Interviewer: The target is a polymerase nucleotidyl transferase domain-containing protein from Bacteroidota.

Target sequence: MIGKELANNIIEVLLPYMPSKIGIFGSYARNENKEGSDLDILISLKKPISLLKLVQLQQTLTDDLGIPVDLVTENSLKNPRLKQFIYHDLVTIYNEEE

Starting antibody Fv, numbered sequentially along each chain: VH: EVQLVESGGGLVQPGGSLRLSCAASGFTLSSYYIHWVRQAPGKGLEWVARIRASNGNTNYADSVKGRFTISADTSKNTAYLQMNSLRAEDTAVYYCARDRRLIASLTFAYWGQGTLVTVSS VL: DIQMTQSPSSLSASVGDRVTITCRASQDIFALLAWYQQKPGKAPKLLIYSADKLESGVPSRFSGSGSGTDFTLTISSLQPEDFATYYCQQGDSPPVTFGQGTKVEIK

Here is the predicted structure of the unmutated complex.
């Protein structure tokens, strides 16, 4: 579904923040993405990061991948319905316990 | 082969100006952040400025803000550092460096040989 | 600004010694730390990125560790070509900052 090269590039950018998990959701995870679709990424962090740093990471991923990126932290998911939708589609590309 | 070559260093009086060049080869400059890092004689490394030519984003160290301007000419694959209102404490070897790309990266995988700027009366 | 403090400022060692250099950040920088080697008259050379990742072409006797605020560079068995000055550098946010350097000299 997600190409190995794309997944590895995402992991390389995010790994220094010591995530416990990284996953893809939305149209890319469902293989329904089209030109201009956002790449939706869920990151689970062991330590919180600031909103400013999150925006900076999102921009870095967008610049490096050449794809618009929407980077969401697990801690920021307050709406249970949205959380259920995200997890239903979630494709895990990194899990530190594996 | 990735190469960065600095030029334009020399002797200049306090208050003077100098323009450094960083000619890049083996890669397309606009795809990376290009940084300037300096080292005063016998001292450590001090980051000066960066630019990403594709979007024009820049950042400067406080010690040079308002006096130095980083720029790039993508058609010449070259970055520049315009240094104005030079002071004795600006005396250093000036390196240009390229980031490592894909790491949100302020990490410098490639460096030029450096060019010496001496600010002295 | 994030301050980077290296320890020691200098050390003397013999070929074959295990050498350890530490670096402390004034705030949490996660694993966004690089190590560089510099020899007199030369540009710095990247050794370690992301705290513990070895740059291509760098000998395996070099290793890095740490996260958060405390980081270590280790040379497991010092070689003659390793006498140099070493710098840590935080890659978390501008302005980019370096440690003051650690000079490794022959005993």
């Amino acid at each position: 579904m997600i190409g190995k090269e794309l997944a590895n590039n995402i992991i390389e950018v995010l790994l220094p923040y010591m995530p416990s998990k990284i996953g893809i959701f939305g149209s890319y995870a469902r293989n329904e993405n089209k030109e201009g679709s956002d790449l939706d990424i869920l990151i689970s962090l062991k330590k919180p990061i600031s909103l400013l740093k999150l925006v900076q990471l999102q921009q870095t991923l967008t610049d490096d991948l050449g794809i618009p990126v929407d980077l969401v932290t697990e801690n920021s998911l307050k709406n249970p319905r949205l959380k259920q939708f995200i997890y239903h589609d979630l494709v895990t590309i990194y899990n530190e316990e594996e | 082969e990735v190469q960065l070559v600095e030029s334009g260093g020399g002797l200049v009086q306090p208050g003077g100006s100098l323009r450094l060049s960083c000619a890049a080869s083996g890669f397309t400059l606009s795809s990376y952040y290009i940084h300037w890092v300096r080292q005063a004689p016998g001292k450590g490394l001090e980051w000066v400025a960066r630019i990403r030519a594709s979007n024009g984003n820049t950042n400067y160290a406080d010690s040079v803000k308002g006096r130095f301007t980083i720029s790039a000419d993508t058609s010449k694959n070259t970055a520049y550092l315009q240094m104005n209102s030079l002071r004795a404490e600006d005396t250093a070897v000036y390196y240009c460096a390229r980031d490592r790309r894909l790491i949100a990266s302020l990490t410098f995988a490639y460096w030029g040989q450096g060019t010496l700027v001496t600010v002295s009366s | 600004d994030i301050q980077m403090t290296q320890s020691p400022s200098s050390l003397s060692a013999s070929v074959g010694d295990r050498v350890t250099i530490t670096c402390r950040a004034s705030q949490d920088i996660f694993a966004l730390l690089a190590w560089y080697q510099q020899k007199p008259g030369k540009a710095p050379k990247l050794l370690i990125y992301s705290a513990d990742k070895l740059e291509s072409g760098v000998p395996s006797r070099f290793s890095g560790s740490g996260s958060g605020t405390d980081f270590t560079l280790t040379i497991s068995s010092l070689q003659p070509e390793d006498f140099a000055t070493y710098y840590c550098q935080q890659g978390d946010s501008p302005p980019v900052t370096f440690g003051q350097g650690t000079k490794v000299e022959i005993k």

Designer: All structures and effects here come from computation, not from experiment.

Interviewer: What do heavy-chain L102P and light-chain F30L and L32F do?

Designer: Together they make a better predicted binder, which becomes the template. In CDR-L1, L30 keeps the target's Y17 and M18 but releases K47 and I49, while F32 still packs against P16 and Y17, where a ring may stack well. In CDR-H3, P102 leaves the target's N9 and only grazes D64. No single change can take the credit.

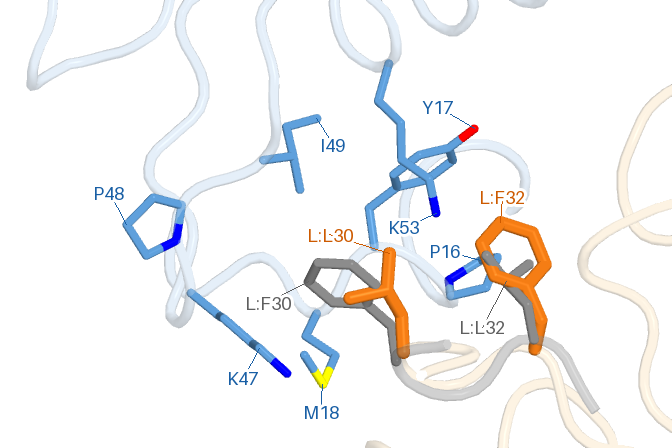
Light-chain F30L and L32F near the target's P16, Y17 and M18, with old side chains gray, new ones orange and target residues blue. Each close-up shows one of several predicted models, with close polar atoms joined by dashes; the text goes by what most predictions agree on, which may be fewer bonds.

Interviewer: What about heavy-chain R101V and I103R with light-chain S50I?

Designer: Predicted affinity is much lower. R101 forms salt bridges with the target's E12 and D64 and a hydrogen bond to N9; valine merely rests against E12. That loss plausibly outweighs R103 reaching the target's L65 and I50 packing against L15 and P16.

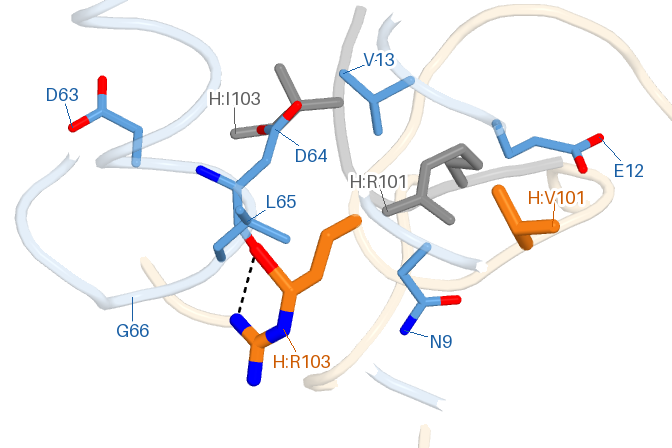
Heavy-chain R101V and I103R beside the target's N9, E12, D64 and L65.

Interviewer: And heavy-chain R100K with light-chain D28L and F32L?

Designer: They are predicted to weaken binding greatly, leaving no reliable placement. In the template, R100 pairs with the target's E12, and D28 with K47. Lysine keeps the charge with less reach, while L28 cannot form a salt bridge and L32 gives up the ring.

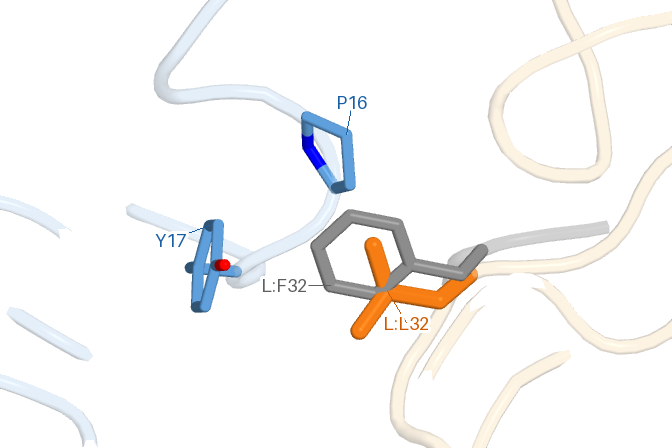
Light-chain F32L beside the target's P16 and Y17.

Interviewer: How do light-chain L30D and D92G fare?

Designer: This is a far poorer predicted binder, with an uncertain pose. Aspartate puts charge where leucine covers the target's Y17 and M18, and glycine removes CDR-L3's salt bridge to the target's K53. Either could be costly.

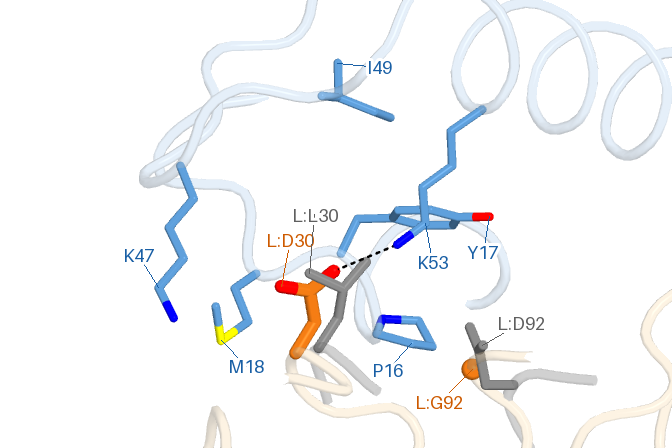
Light-chain L30D and D92G near the target's Y17, M18 and K53.

Interviewer: Suppose heavy-chain R101K joins light-chain A31Y and F32Y?

Designer: Predicted affinity drops sharply, and no dependable complex emerges. Lysine may not span the target's N9, E12 and D64 as arginine does. Tyrosine could also crowd position 31, where alanine makes a backbone hydrogen bond with the target's P16.

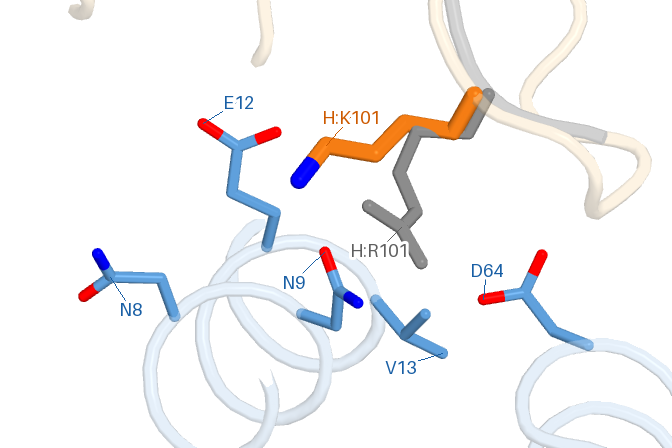
Heavy-chain R101K, overlaid on the template's pose, near the target's N9, E12 and D64.

Interviewer: What comes of light-chain A31S and S50G?

Designer: Binding is predicted to be much weaker, and the docking is unclear. Serine adds polarity where A31 meets the target's P16 and M18. S50 only brushes L15 and P16, though glycine might loosen CDR-L2.

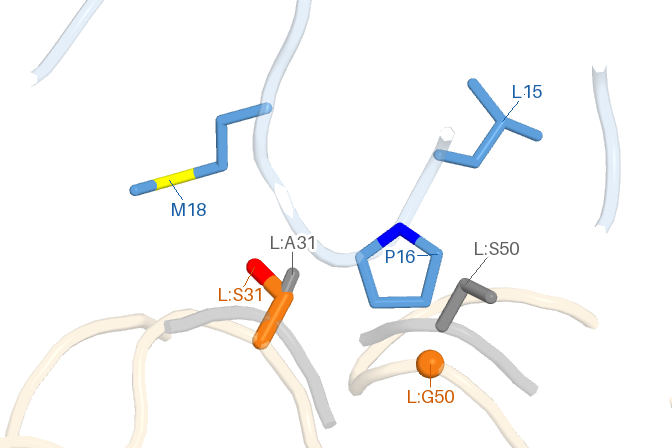
Light-chain A31S and S50G beside the target's L15, P16 and M18.

Interviewer: And light-chain K53V alone?

Designer: It is predicted to strengthen binding and joins the template. This CDR-L2 lysine packs against the target's L15, whereas valine hardly reaches it. Meanwhile heavy-chain R101 and A104 gain packing on the target's D64, and light-chain Y49 on E12. Removing a long, charged side chain may let the antibody settle better.

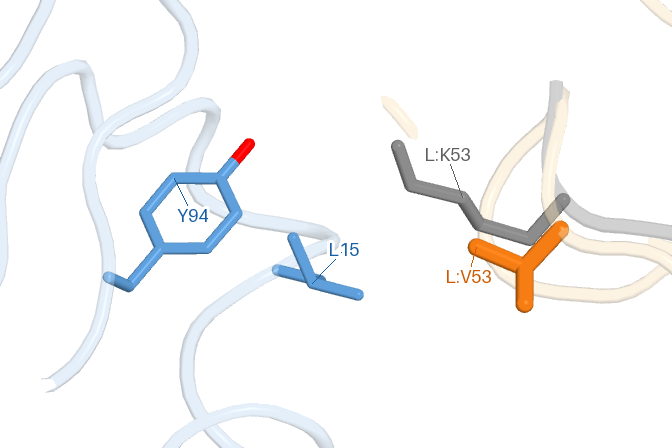
Light-chain K53V near the target's L15 and Y94.

Interviewer: What happens with light-chain L30I and F32E?

Designer: They give a far poorer predicted binder that cannot be placed with confidence. Glutamate replaces the ring against the target's P16 and Y17 with a charge, a likely mismatch, although isoleucine's different branching beside M18 may contribute.

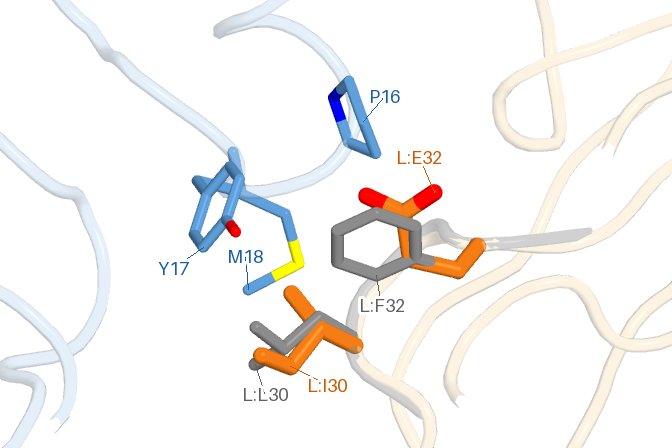
Light-chain L30I and F32E, overlaid on the template's pose, near the target's P16, Y17 and M18.

Interviewer: How about light-chain F32Y with S50G?

Designer: Predicted affinity is far lower, with no trustworthy pose. Both original residues pack against the target's P16. An added hydroxyl may fit poorly there, or glycine may remove useful support; neither is tested alone.

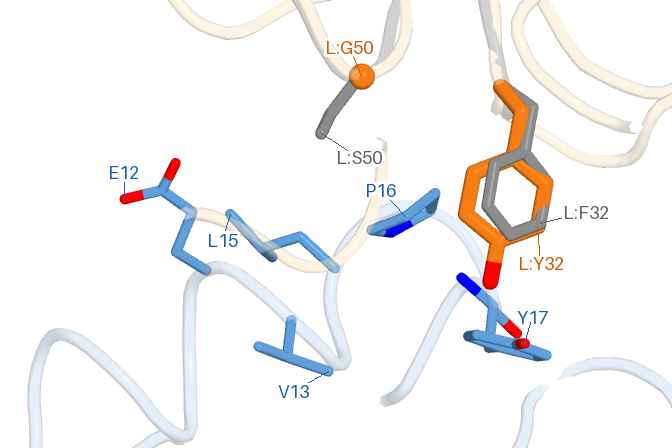
Light-chain F32Y and S50G, overlaid on the template's pose, near the target's L15, P16 and Y17.

Interviewer: What do heavy-chain S31T and I103A bring?

Designer: Predicted affinity is higher, so both are carried forward. Position 31, in CDR-H1, has no stable target contact either way. A103 keeps isoleucine's packing on the target's D63 and D64 and its backbone hydrogen bond to D64. Bulk seems unnecessary there, but the contacts do not explain the gain.

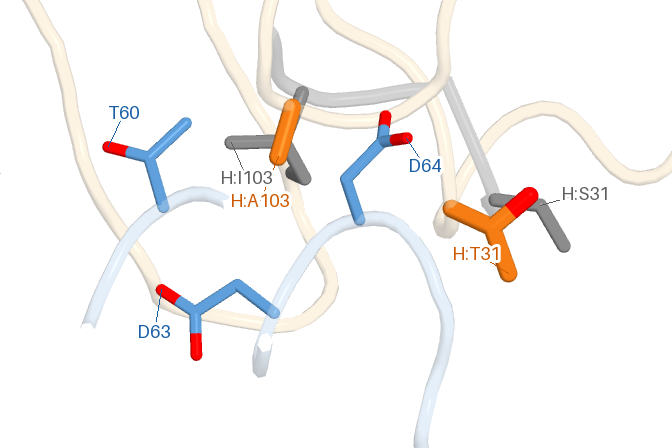
Heavy-chain I103A and S31T, shown with the target's T60, D63 and D64.

Interviewer: And heavy-chain A103Y with light-chain L30I and V53M?

Designer: The combination is predicted to weaken binding substantially. I30 keeps leucine's partners, and M53 packs against the target's L15. But heavy-chain positions 103 and 104 lose their backbone hydrogen bonds to the target's D64, suggesting that CDR-H3 sits less well.

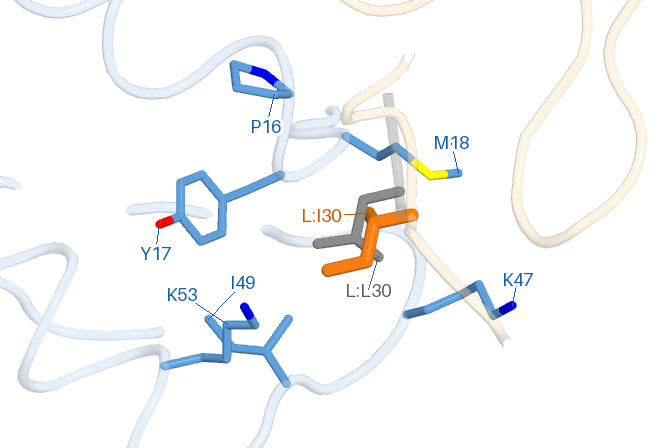
Light-chain L30I beside the target's Y17 and M18.

Interviewer: What does light-chain A31L do by itself?

Designer: The result is a much poorer predicted binder. Leucine keeps the backbone bond to the target's P16 and adds packing on M18, yet heavy-chain A104 loses its hydrogen bond to the target's D64. Extra bulk here may shift the whole antibody.

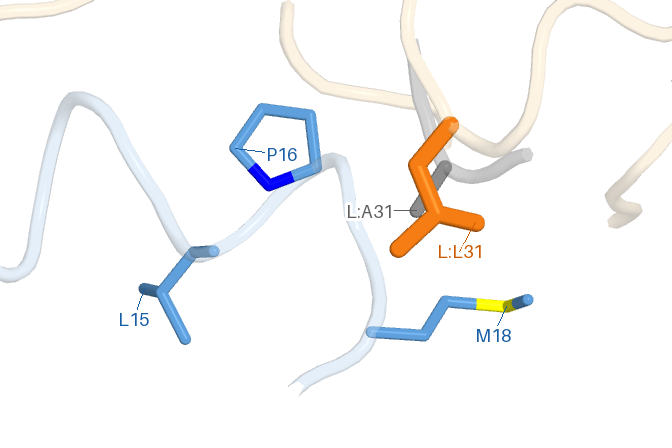
Light-chain A31L beside the target's L15, P16 and M18.

Interviewer: And heavy-chain A103L?

Designer: Predicted affinity falls steeply. Leucine reaches the target's V13 but loses D63 and the backbone bond to D64, and heavy-chain R101 stops packing on D64. Since the equally large isoleucine keeps that bond, shape probably matters as well as size.

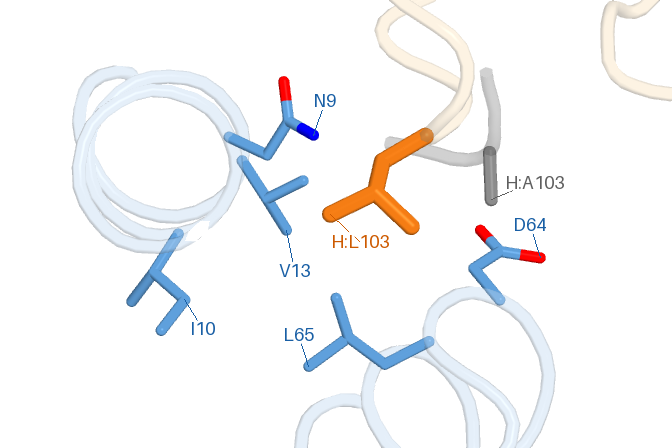
Heavy-chain A103L near the target's V13 and D64, with the template overlaid on the new pose.

Interviewer: Where do light-chain F32V and S50D lead?

Designer: To much weaker predicted binding and an unresolved pose. Valine offers the target's P16 and Y17 less surface than phenylalanine, while aspartate brings charge beside nonpolar L15 and P16, near acidic E12. Both could hurt.

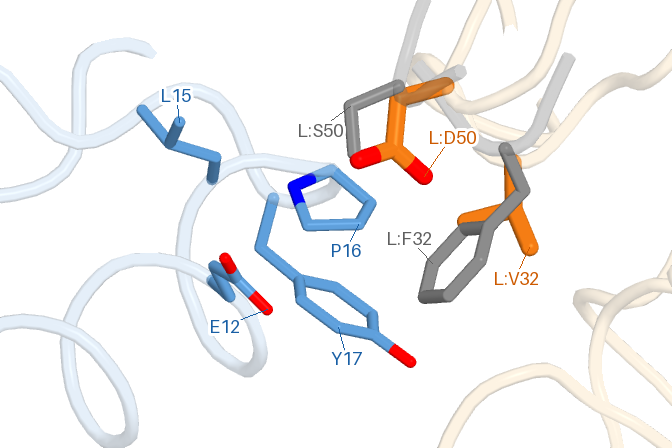
Light-chain F32V and S50D near the target's E12, L15, P16 and Y17.

Interviewer: What about light-chain A31F?

Designer: It is a far poorer predicted binder, with no convincing placement. Alanine lies backbone to backbone with the target's P16, which probably leaves too little room for a ring.

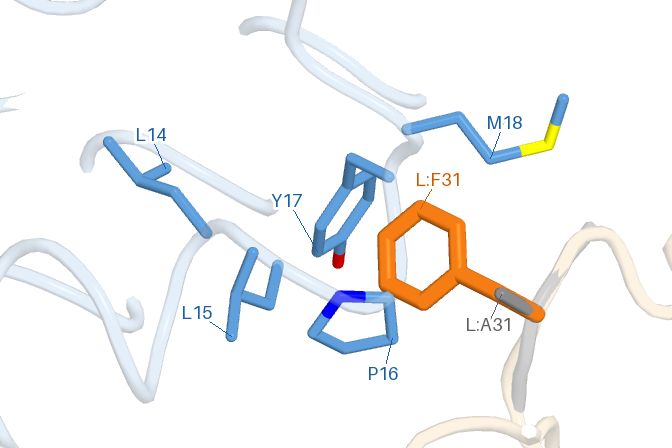
Light-chain A31F, overlaid on the template's pose, near the target's L15, P16 and M18.

Interviewer: And light-chain D28L with A31Y?

Designer: They are predicted to weaken binding severely, and the pose is uncertain. Leucine cannot keep the salt bridge to the target's K47, and tyrosine probably crowds P16.

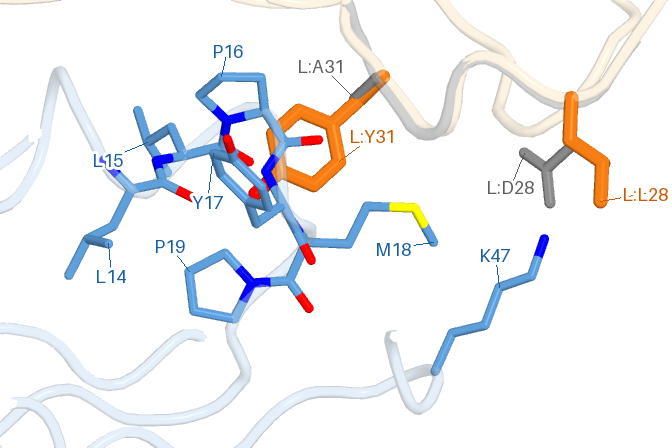
Light-chain A31Y and D28L, overlaid on the template's pose, near the target's P16, M18 and K47.

Interviewer: How does heavy-chain R52H fare with light-chain L30Y and S50L?

Designer: Predicted affinity is much lower, without a reliable complex. R52, in CDR-H2, only skims the target's D63. The light-chain changes enlarge side chains facing the target's L15 to M18, so crowding is possible, but the cause is unresolved.

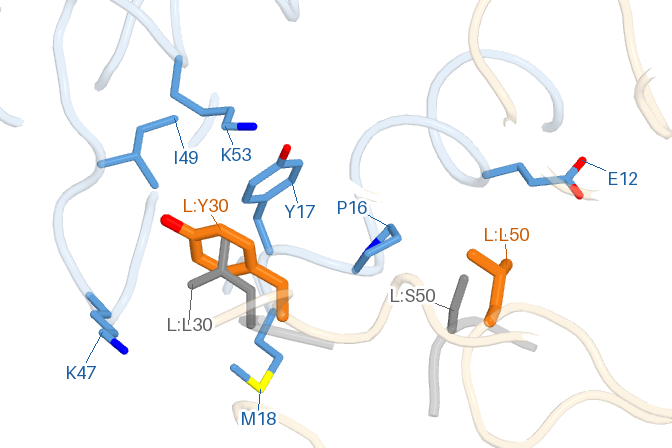
Light-chain L30Y and S50L near the target's P16, Y17 and M18.

Interviewer: Which design is best overall?

Designer: The template from step 10, with heavy-chain S31T, L102P and I103A and light-chain F30L, L32F and K53V. It has a confidently modelled interface and is a far better predicted binder than the start.

Its sequence: VH: EVQLVESGGGLVQPGGSLRLSCAASGFTLSTYYIHWVRQAPGKGLEWVARIRASNGNTNYADSVKGRFTISADTSKNTAYLQMNSLRAEDTAVYYCARDRRPAASLTFAYWGQGTLVTVSS VL: DIQMTQSPSSLSASVGDRVTITCRASQDILAFLAWYQQKPGKAPKLLIYSADVLESGVPSRFSGSGSGTDFTLTISSLQPEDFATYYCQQGDSPPVTFGQGTKVEIK

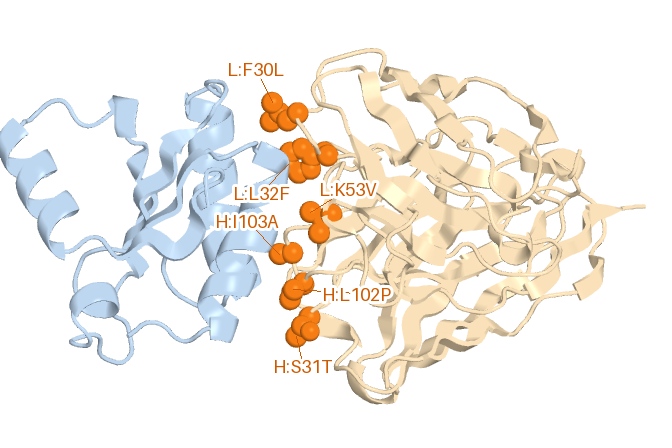
The final complex, target pale blue and binder pale orange, with side chains that differ from the start as orange spheres.

Interviewer: What does this target want from a binder?

Designer: The predictions favor heavy-chain arginines at 100 and 101 for the target's acidic E12, with R101 also reaching N9 and D64. Alanines at heavy-chain 103 and 104 suit backbone hydrogen bonding to D64.

On the light chain, they favor nonpolar L30, small A31 and aromatic F32 over the target's P16 to M18, flanked by acidic D28 and D92 for the target's K47 and K53. Valine is preferred to lysine at light-chain 53.

The clearest things to avoid are bulk at light-chain 31 and leucine at heavy-chain 103. Removing salt bridges, putting charge against the nonpolar patch and replacing light-chain S50 also look unfavorable, though that evidence comes only from combined changes.